Student: The target is an AlpA family transcriptional regulator from Hyphomicrobiales, or possibly one domain of it: MNLRSKPDITPRGLNRAQASGYAGISPSLFDILVRAGVMPQPIRWGGRLVYDRHAIDALFDRVKKEDEWEVAV

The starting binder is a nanobody of 116 residues: QVQLQESGGGLVQAGGSLRLSCAASGNTGSIIYMGWYRQAPGKEREFVAGIFLRLTNYADSVKGRFTISRDNAKNTVYLQMNSLKPEDTAVYYCAAIDYRLPKFYWGQGTQVTVSS

Structure prediction before any mutation:
Amino acid sequence: MNLRSKPDITPRGLNRAQASGYAGISPSLFDILVRAGVMPQPIRWGGRLVYDRHAIDALFDRVKKEDEWEVAV
Amino acid sequence: QVQLQESGGGLVQAGGSLRLSCAASGNTGSIIYMGWYRQAPGKEREFVAGIFLRLTNYADSVKGRFTISRDNAKNTVYLQMNSLKPEDTAVYYCAAIDYRLPKFYWGQGTQVTVSS
Repeated sequence: MNLRSKPDITPRGLNRAQASGYAGISPSLFDILVRAGVMPQPIRWGGRLVYDRHAIDALFDRVKKEDEWEVAV
Repeated sequence: QVQLQESGGGLVQAGGSLRLSCAASGNTGSIIYMGWYRQAPGKEREFVAGIFLRLTNYADSVKGRFTISRDNAKNTVYLQMNSLKPEDTAVYYCAAIDYRLPKFYWGQGTQVTVSS
């Protein structure tokens, strides 16, 4: 049997559980932040909702940049 | 428990301006988000503007006309609405998120009416 090693990278498209885990927060908080427009809105692919990992990364980058700017003096 | 109270709504002519205020009271120390939503008759409530930490976001329909700001000392968020259009007519609701519960809190709403 030829077993493939698991990839080291997170997939681009995430379901809710994957997206909340990737963001490091509970699914409940993730859903609330999506509803508030803070987290990215999902894409509907047929009957599935998919979250773009890069959009989550972009939010983190904006938050991180804001903190660095406030502290860097 | 967090309580939200909106004020500043009213009747204004198209092209005019209004400033809404939303004062938060109660256990406000865990609020990470405050924002504005609106609901026109027969439509679903829609996002207008929000502040998450120091980041501001706006609905496309209000960008360049509306400005959200926050006074942490007063636990108050403001929505400055300029160049108002009749389609901005709605009940405007303040919302806040407490990260600990977590929970979405809503105010009672304030009516904004823009006459043509």

Where do they meet?

Tutor: On a mostly helical surface. The structures and binding effects we discuss are all computed, and none is measured. Numbering runs sequentially along each chain, without an antibody scheme.

The target offers an apolar patch of Leu29, Ile32, Leu33, Ala36 and the loop residue Val38, bordered by Ser28 and Arg35. The binder's CDR3 lies here with Ile97, Pro102 and Phe104, alongside Tyr33 of CDR1 and Phe52 of CDR2. The binder's Leu53, Arg54 and Leu55 meet a more charged helical stretch, which carries the target's Arg62, Val63, Glu66 and Glu70.

Student: Each step changes the incumbent, the best binder so far. What happens with p.Thr56Pro in CDR2?

Tutor: Predicted binding stays about the same. Neither threonine nor proline has a steady contact with the target here, although the binder's Leu53 loses its packing on the target's Val63. The loop seems to tolerate a more constrained backbone without profiting from it, and the starting design remains the incumbent.

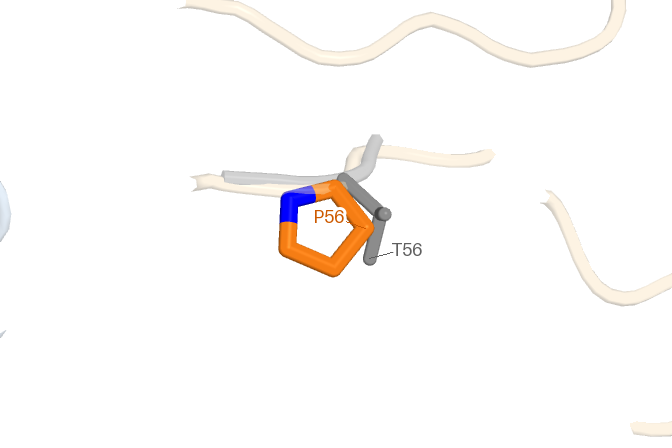
The p.Thr56Pro change has no target residue close enough to draw; in the close-ups, the old side chain is gray, the new one orange and target residues blue. Throughout, dashed lines are the polar contacts of just the one model drawn; the text follows the consensus of the predictions, so the two can differ.

Student: And p.Tyr99Ser, in CDR3?

Tutor: This also leaves predicted binding essentially unchanged. The tyrosine has no stable hold on the target, while the serine settles against the target's Leu29. A small polar side chain probably buries too little of that leucine to matter, so Tyr99 stays.

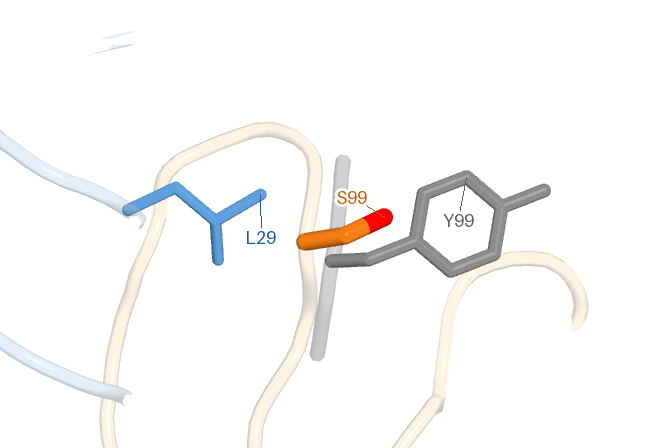
The p.Tyr99Ser change is shown with the target's Leu29.

Student: Further along that loop, what does p.Pro102Ala do?

Tutor: It makes no appreciable difference to predicted binding. Proline rests on the target's Ser28, Leu29 and Ile32, and alanine keeps Ser28 and Leu29 while letting go of Ile32. A methyl group apparently fills enough of this space, but with no advantage it is not adopted.

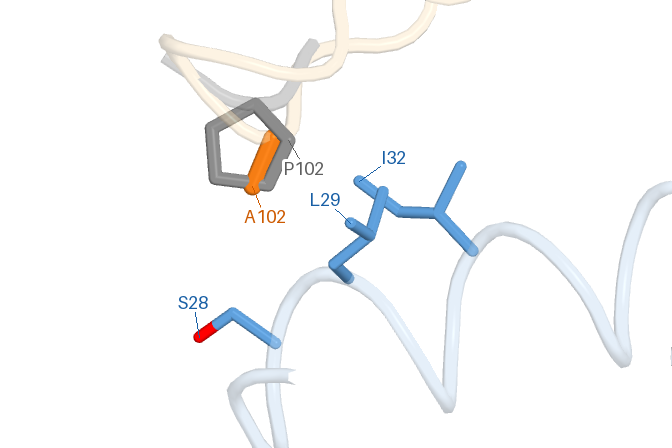
The p.Pro102Ala change is shown with the target's Ser28, Leu29 and Ile32.

Student: How does p.Asn57Ser in CDR2 fare?

Tutor: The prediction is level with the incumbent. Asparagine only grazes the target's Gly37, and serine only grazes its Arg62. Elsewhere, the binder's Arg54 stops packing against the target's Glu70. Trading one small, weakly engaged polar group for another seems to accomplish little, and the incumbent stands.

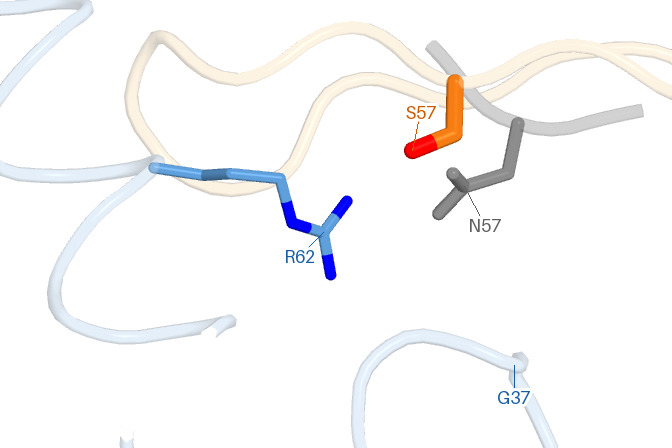
The p.Asn57Ser change is shown with the target's Gly37 and Arg62.

Student: What about p.Ile32Arg, in the binder's CDR1?

Tutor: It is predicted to impair binding. The isoleucine just brushes the target's Leu33, and the arginine variant has no reliable docked structure, so its contacts cannot explain the result. A long charged side chain may be unwelcome beside the apolar patch, or the isoleucine may support its own loop. The change is dropped.

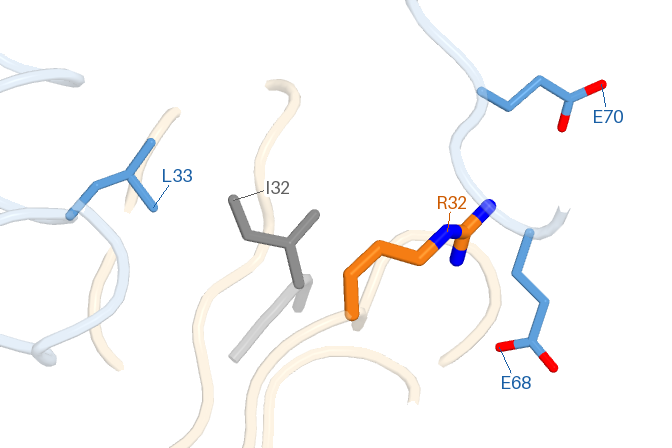
The p.Ile32Arg change is shown with the target's Leu33, Glu68 and Glu70.

Student: Back in CDR2, what comes of p.Leu55Ile?

Tutor: Binding is expected to be much as before. Both isomers pack against the target's Arg62 and Val63, as suits an aliphatic group beside a valine and the carbon stem of an arginine. The backbone of the binder's Thr56 gains a hydrogen bond to Arg62, and its Asn57 bonds there too, yet no net benefit appears. Leucine stays.

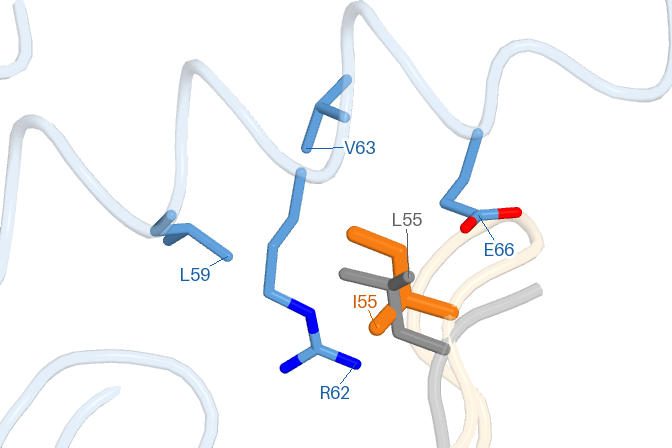
The p.Leu55Ile change is shown with the target's Leu59, Arg62, Val63 and Glu66.

Student: And its neighbor, with p.Arg54Lys?

Tutor: Predicted binding holds steady. Arginine lies against the target's Glu66 and Glu70 and forms a salt bridge with Glu70. Lysine gives up Glu66 but keeps both the packing and the salt bridge at Glu70. Either positive group seems to serve at this acidic end of the site, and Arg54 is retained.

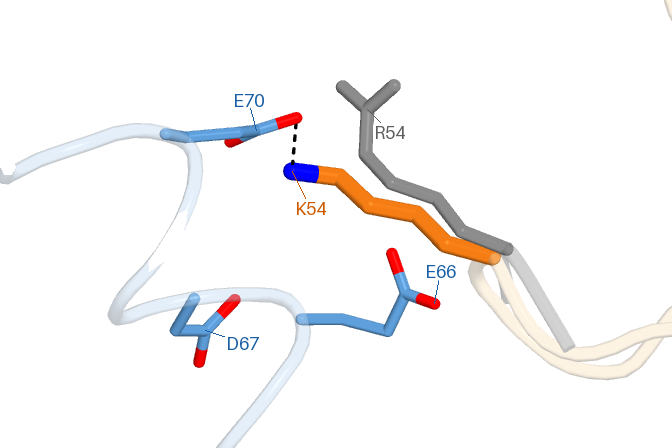
The p.Arg54Lys change is shown with the target's Glu66, Asp67 and Glu70.

Student: What is the effect of p.Phe52Asp, also in CDR2?

Tutor: It is predicted to impair binding severely. The phenylalanine ring covers the target's Leu33 and Val38, whereas the aspartate variant cannot be placed on the target with confidence. The likely cause is that it removes a broad apolar surface and brings in a charge that is costly to strip of water. Phe52 stays.

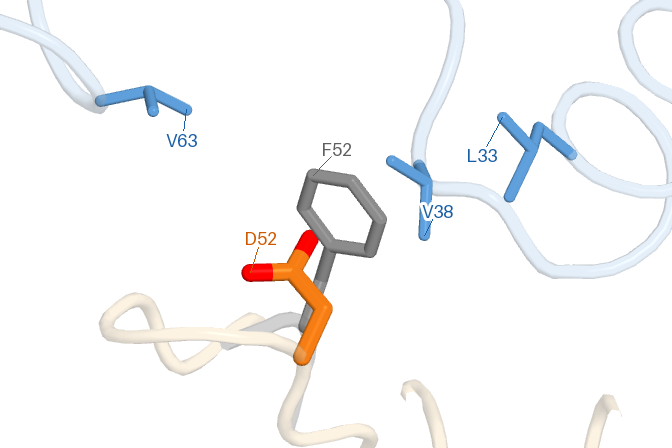
The p.Phe52Asp variant, laid onto the earlier design's pose, is shown with the target's Leu33, Val38 and Val63.

Student: In CDR3, how does p.Phe104Gln compare?

Tutor: It comes out about even in predicted binding. Phenylalanine packs on the target's Ile32, Arg35 and Ala36, while glutamine makes only glancing contact with Ile32 and Ala36. Since so much packing can go without a penalty, the ring may be contributing less than its contacts suggest. We still have the starting design as incumbent.

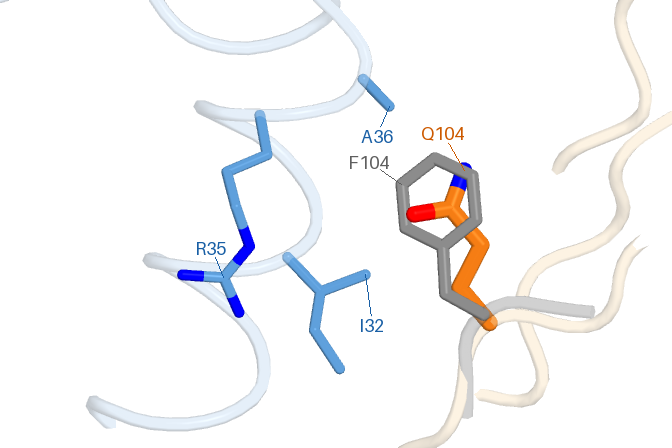
The p.Phe104Gln change is shown with the target's Ile32, Arg35 and Ala36.

Student: What about p.Phe104Met at the same position?

Tutor: That change is predicted to improve binding. Methionine gives up the ring's contact with the target's Arg35 but packs against Ile32 and Ala36. It is flexible like glutamine and apolar like phenylalanine, and having both properties plausibly lets it fit this helix surface better than either. The Met104 design becomes the incumbent.

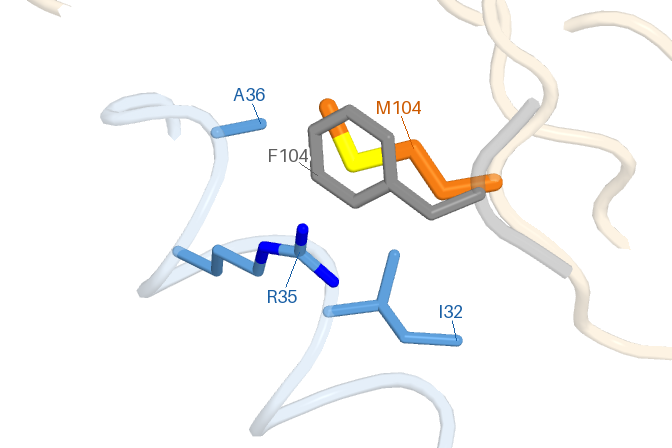
The p.Phe104Met change is shown with the target's Ile32, Arg35 and Ala36.

Student: With Met104 in place, what does p.Asn57Leu do in CDR2?

Tutor: It too is predicted to improve binding. In the incumbent's model, Asn57 hydrogen-bonds to the target's Arg62. Leucine cannot make that bond and packs on the target's Val38 instead, while the binder's Tyr99 loses a contact it has with the target's Leu29 in that model.

Student: Why would giving up a hydrogen bond help?

Tutor: An exposed hydrogen bond competes with water and often adds little, whereas covering a valine extends the apolar interface. That reading also fits serine, which is polar and brings no gain here. The incumbent now carries both Leu57 and Met104.

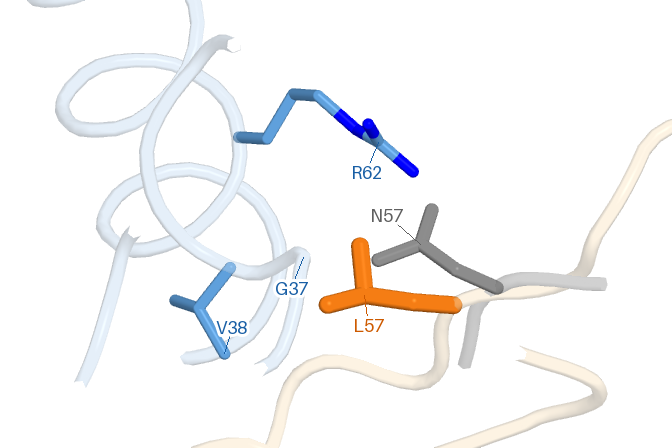
The p.Asn57Leu change is shown with the target's Gly37, Val38 and Arg62.

Student: How does p.Leu55His fare on that background?

Tutor: The change is predicted to impair binding sharply. Leucine here packs on the target's Arg62, Val63 and Glu66. Histidine keeps all of that and adds hydrogen bonds to Arg62 and Glu66, including a backbone bond with Glu66, and the binder's Tyr99 returns to the target's Leu29. The contacts alone do not explain the loss. Perhaps a rigid polar ring fits poorly beside Val63, or its bonds fail to repay the water it sheds. Leu55 is kept.

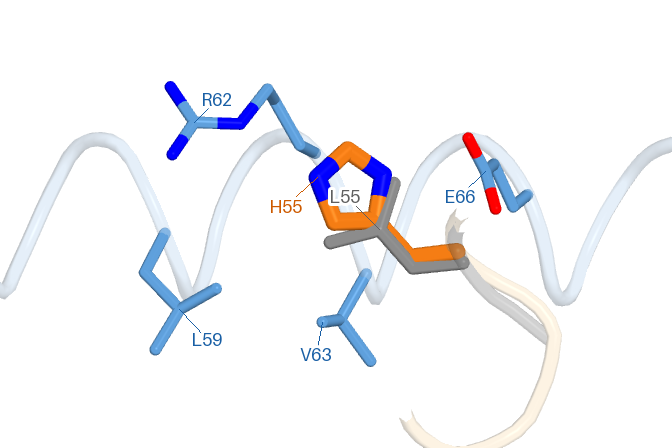
The p.Leu55His change is shown with the target's Leu59, Arg62, Val63 and Glu66.

Student: And p.Tyr33Trp, in CDR1?

Tutor: Tryptophan is predicted to impair binding. Both rings lie on the target's Ala36 and Val38, and the binder's Tyr99 again picks up the target's Leu29, so no lost contact accounts for it. The larger indole may simply be harder to accommodate where the target's helix turns into a loop. Tyrosine remains.

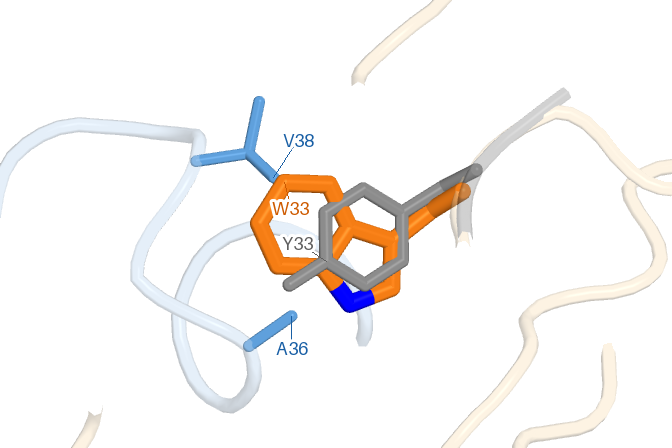
The p.Tyr33Trp change is shown with the target's Ala36 and Val38.

Student: What happens with p.Leu55Tyr in CDR2?

Tutor: It is predicted to impair binding by a wide margin. Tyrosine keeps the target's Arg62 and reaches Leu59, but loses leucine's packing on Val63 and Glu66. With isoleucine tolerated and both histidine and tyrosine heavily penalized, I infer that this spot suits a branched aliphatic side chain better than a flat ring with polar atoms. The incumbent is unchanged.

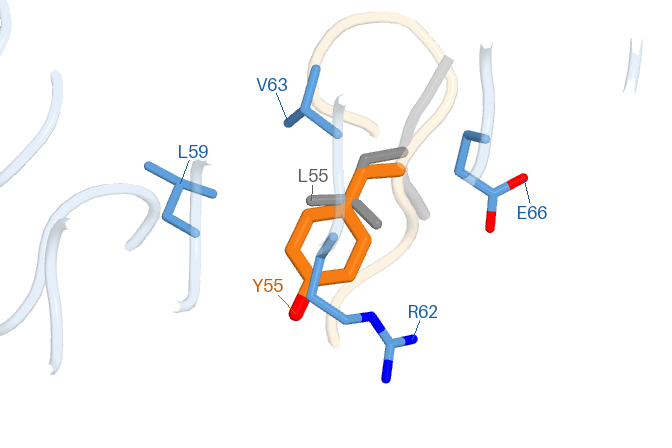
The p.Leu55Tyr change is shown with the target's Leu59, Arg62, Val63 and Glu66.

Student: In CDR3, what does p.Pro102Gly give?

Tutor: A large setback: it is predicted to impair binding strongly. Where proline sits against the target's Ser28, Leu29 and Ile32, glycine only skims Leu29 and Ile32. Alanine is tolerated in the starting design, so the ring itself seems dispensable. Glycine, though, removes the side chain altogether and may also loosen the loop. Pro102 stays.

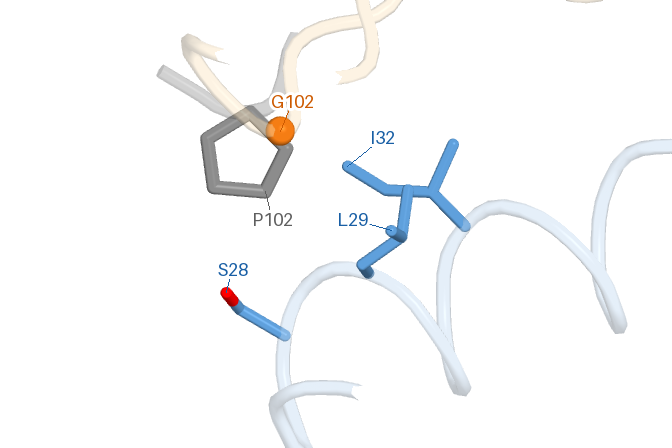
The p.Pro102Gly change is shown with the target's Ser28, Leu29 and Ile32.

Student: And p.Met104Phe, which restores the original residue?

Tutor: The reversal is predicted to impair binding. Phenylalanine contacts the target's Ile32 and Ala36, as methionine does, and regains Arg35. Methionine is therefore favored with either asparagine or leucine at binder position 57, which suggests that fit matters more here than reach. Met104 is retained.

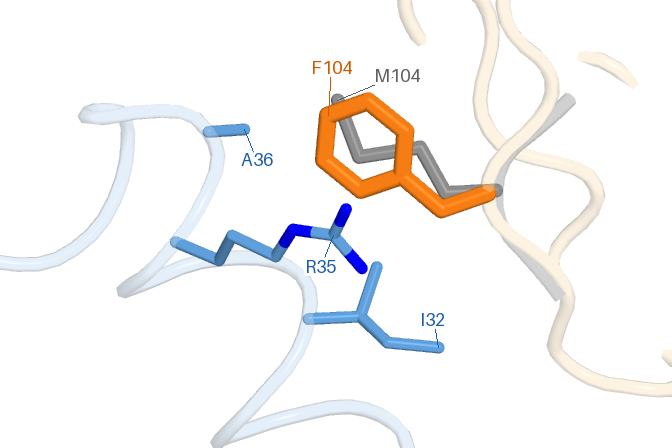
The p.Met104Phe change is shown with the target's Ile32, Arg35 and Ala36.

Student: Which design is best overall?

Tutor: The one carrying p.Asn57Leu and p.Phe104Met: QVQLQESGGGLVQAGGSLRLSCAASGNTGSIIYMGWYRQAPGKEREFVAGIFLRLTLYADSVKGRFTISRDNAKNTVYLQMNSLKPEDTAVYYCAAIDYRLPKMYWGQGTQVTVSS

It is predicted to bind far better than the start, though its modelled interface is only moderately confident. In that model, the binder's Phe52 also reaches the target's Val63, and its framework Tyr37 rests on the target's Ala36 and hydrogen-bonds to that residue's backbone.

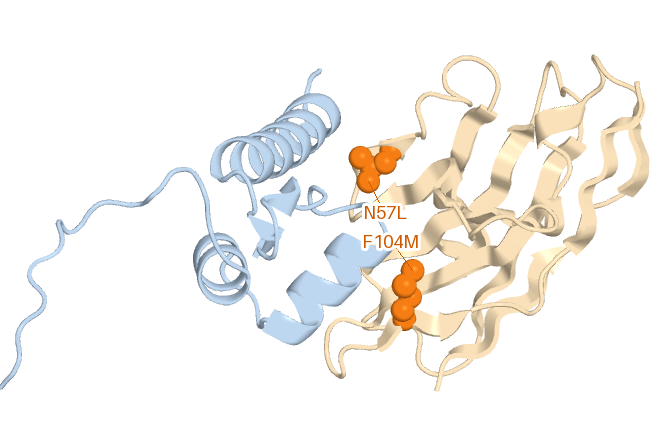
The final complex is shown with the target in pale blue, the binder in pale orange and the side chains that differ from the start as orange spheres.

Student: So what does this target want from a binder?

Tutor: The predictions favor well-fitted apolar packing. On the binder, that means Phe52 over the target's Leu33, Val38 and Val63, Leu57 on Val38, and flexible Met104 on Ile32 and Ala36. Binder position 55 suits leucine or isoleucine against Arg62 and Val63, position 102 suits proline or alanine by Ser28 and Leu29, and position 33 prefers tyrosine to tryptophan. Arginine or lysine at position 54 can pair with the target's Glu70. The binder's Tyr37 and Ile97 also make contact, but no step tests them.

The predictions disfavor aspartate at binder position 52, arginine at 32, histidine or tyrosine at 55, and glycine at 102. Extra hydrogen bonds to the target's Arg62 bring no computed gain in these steps, so the better bet is to cover its apolar patch with side chains of the appropriate size and shape.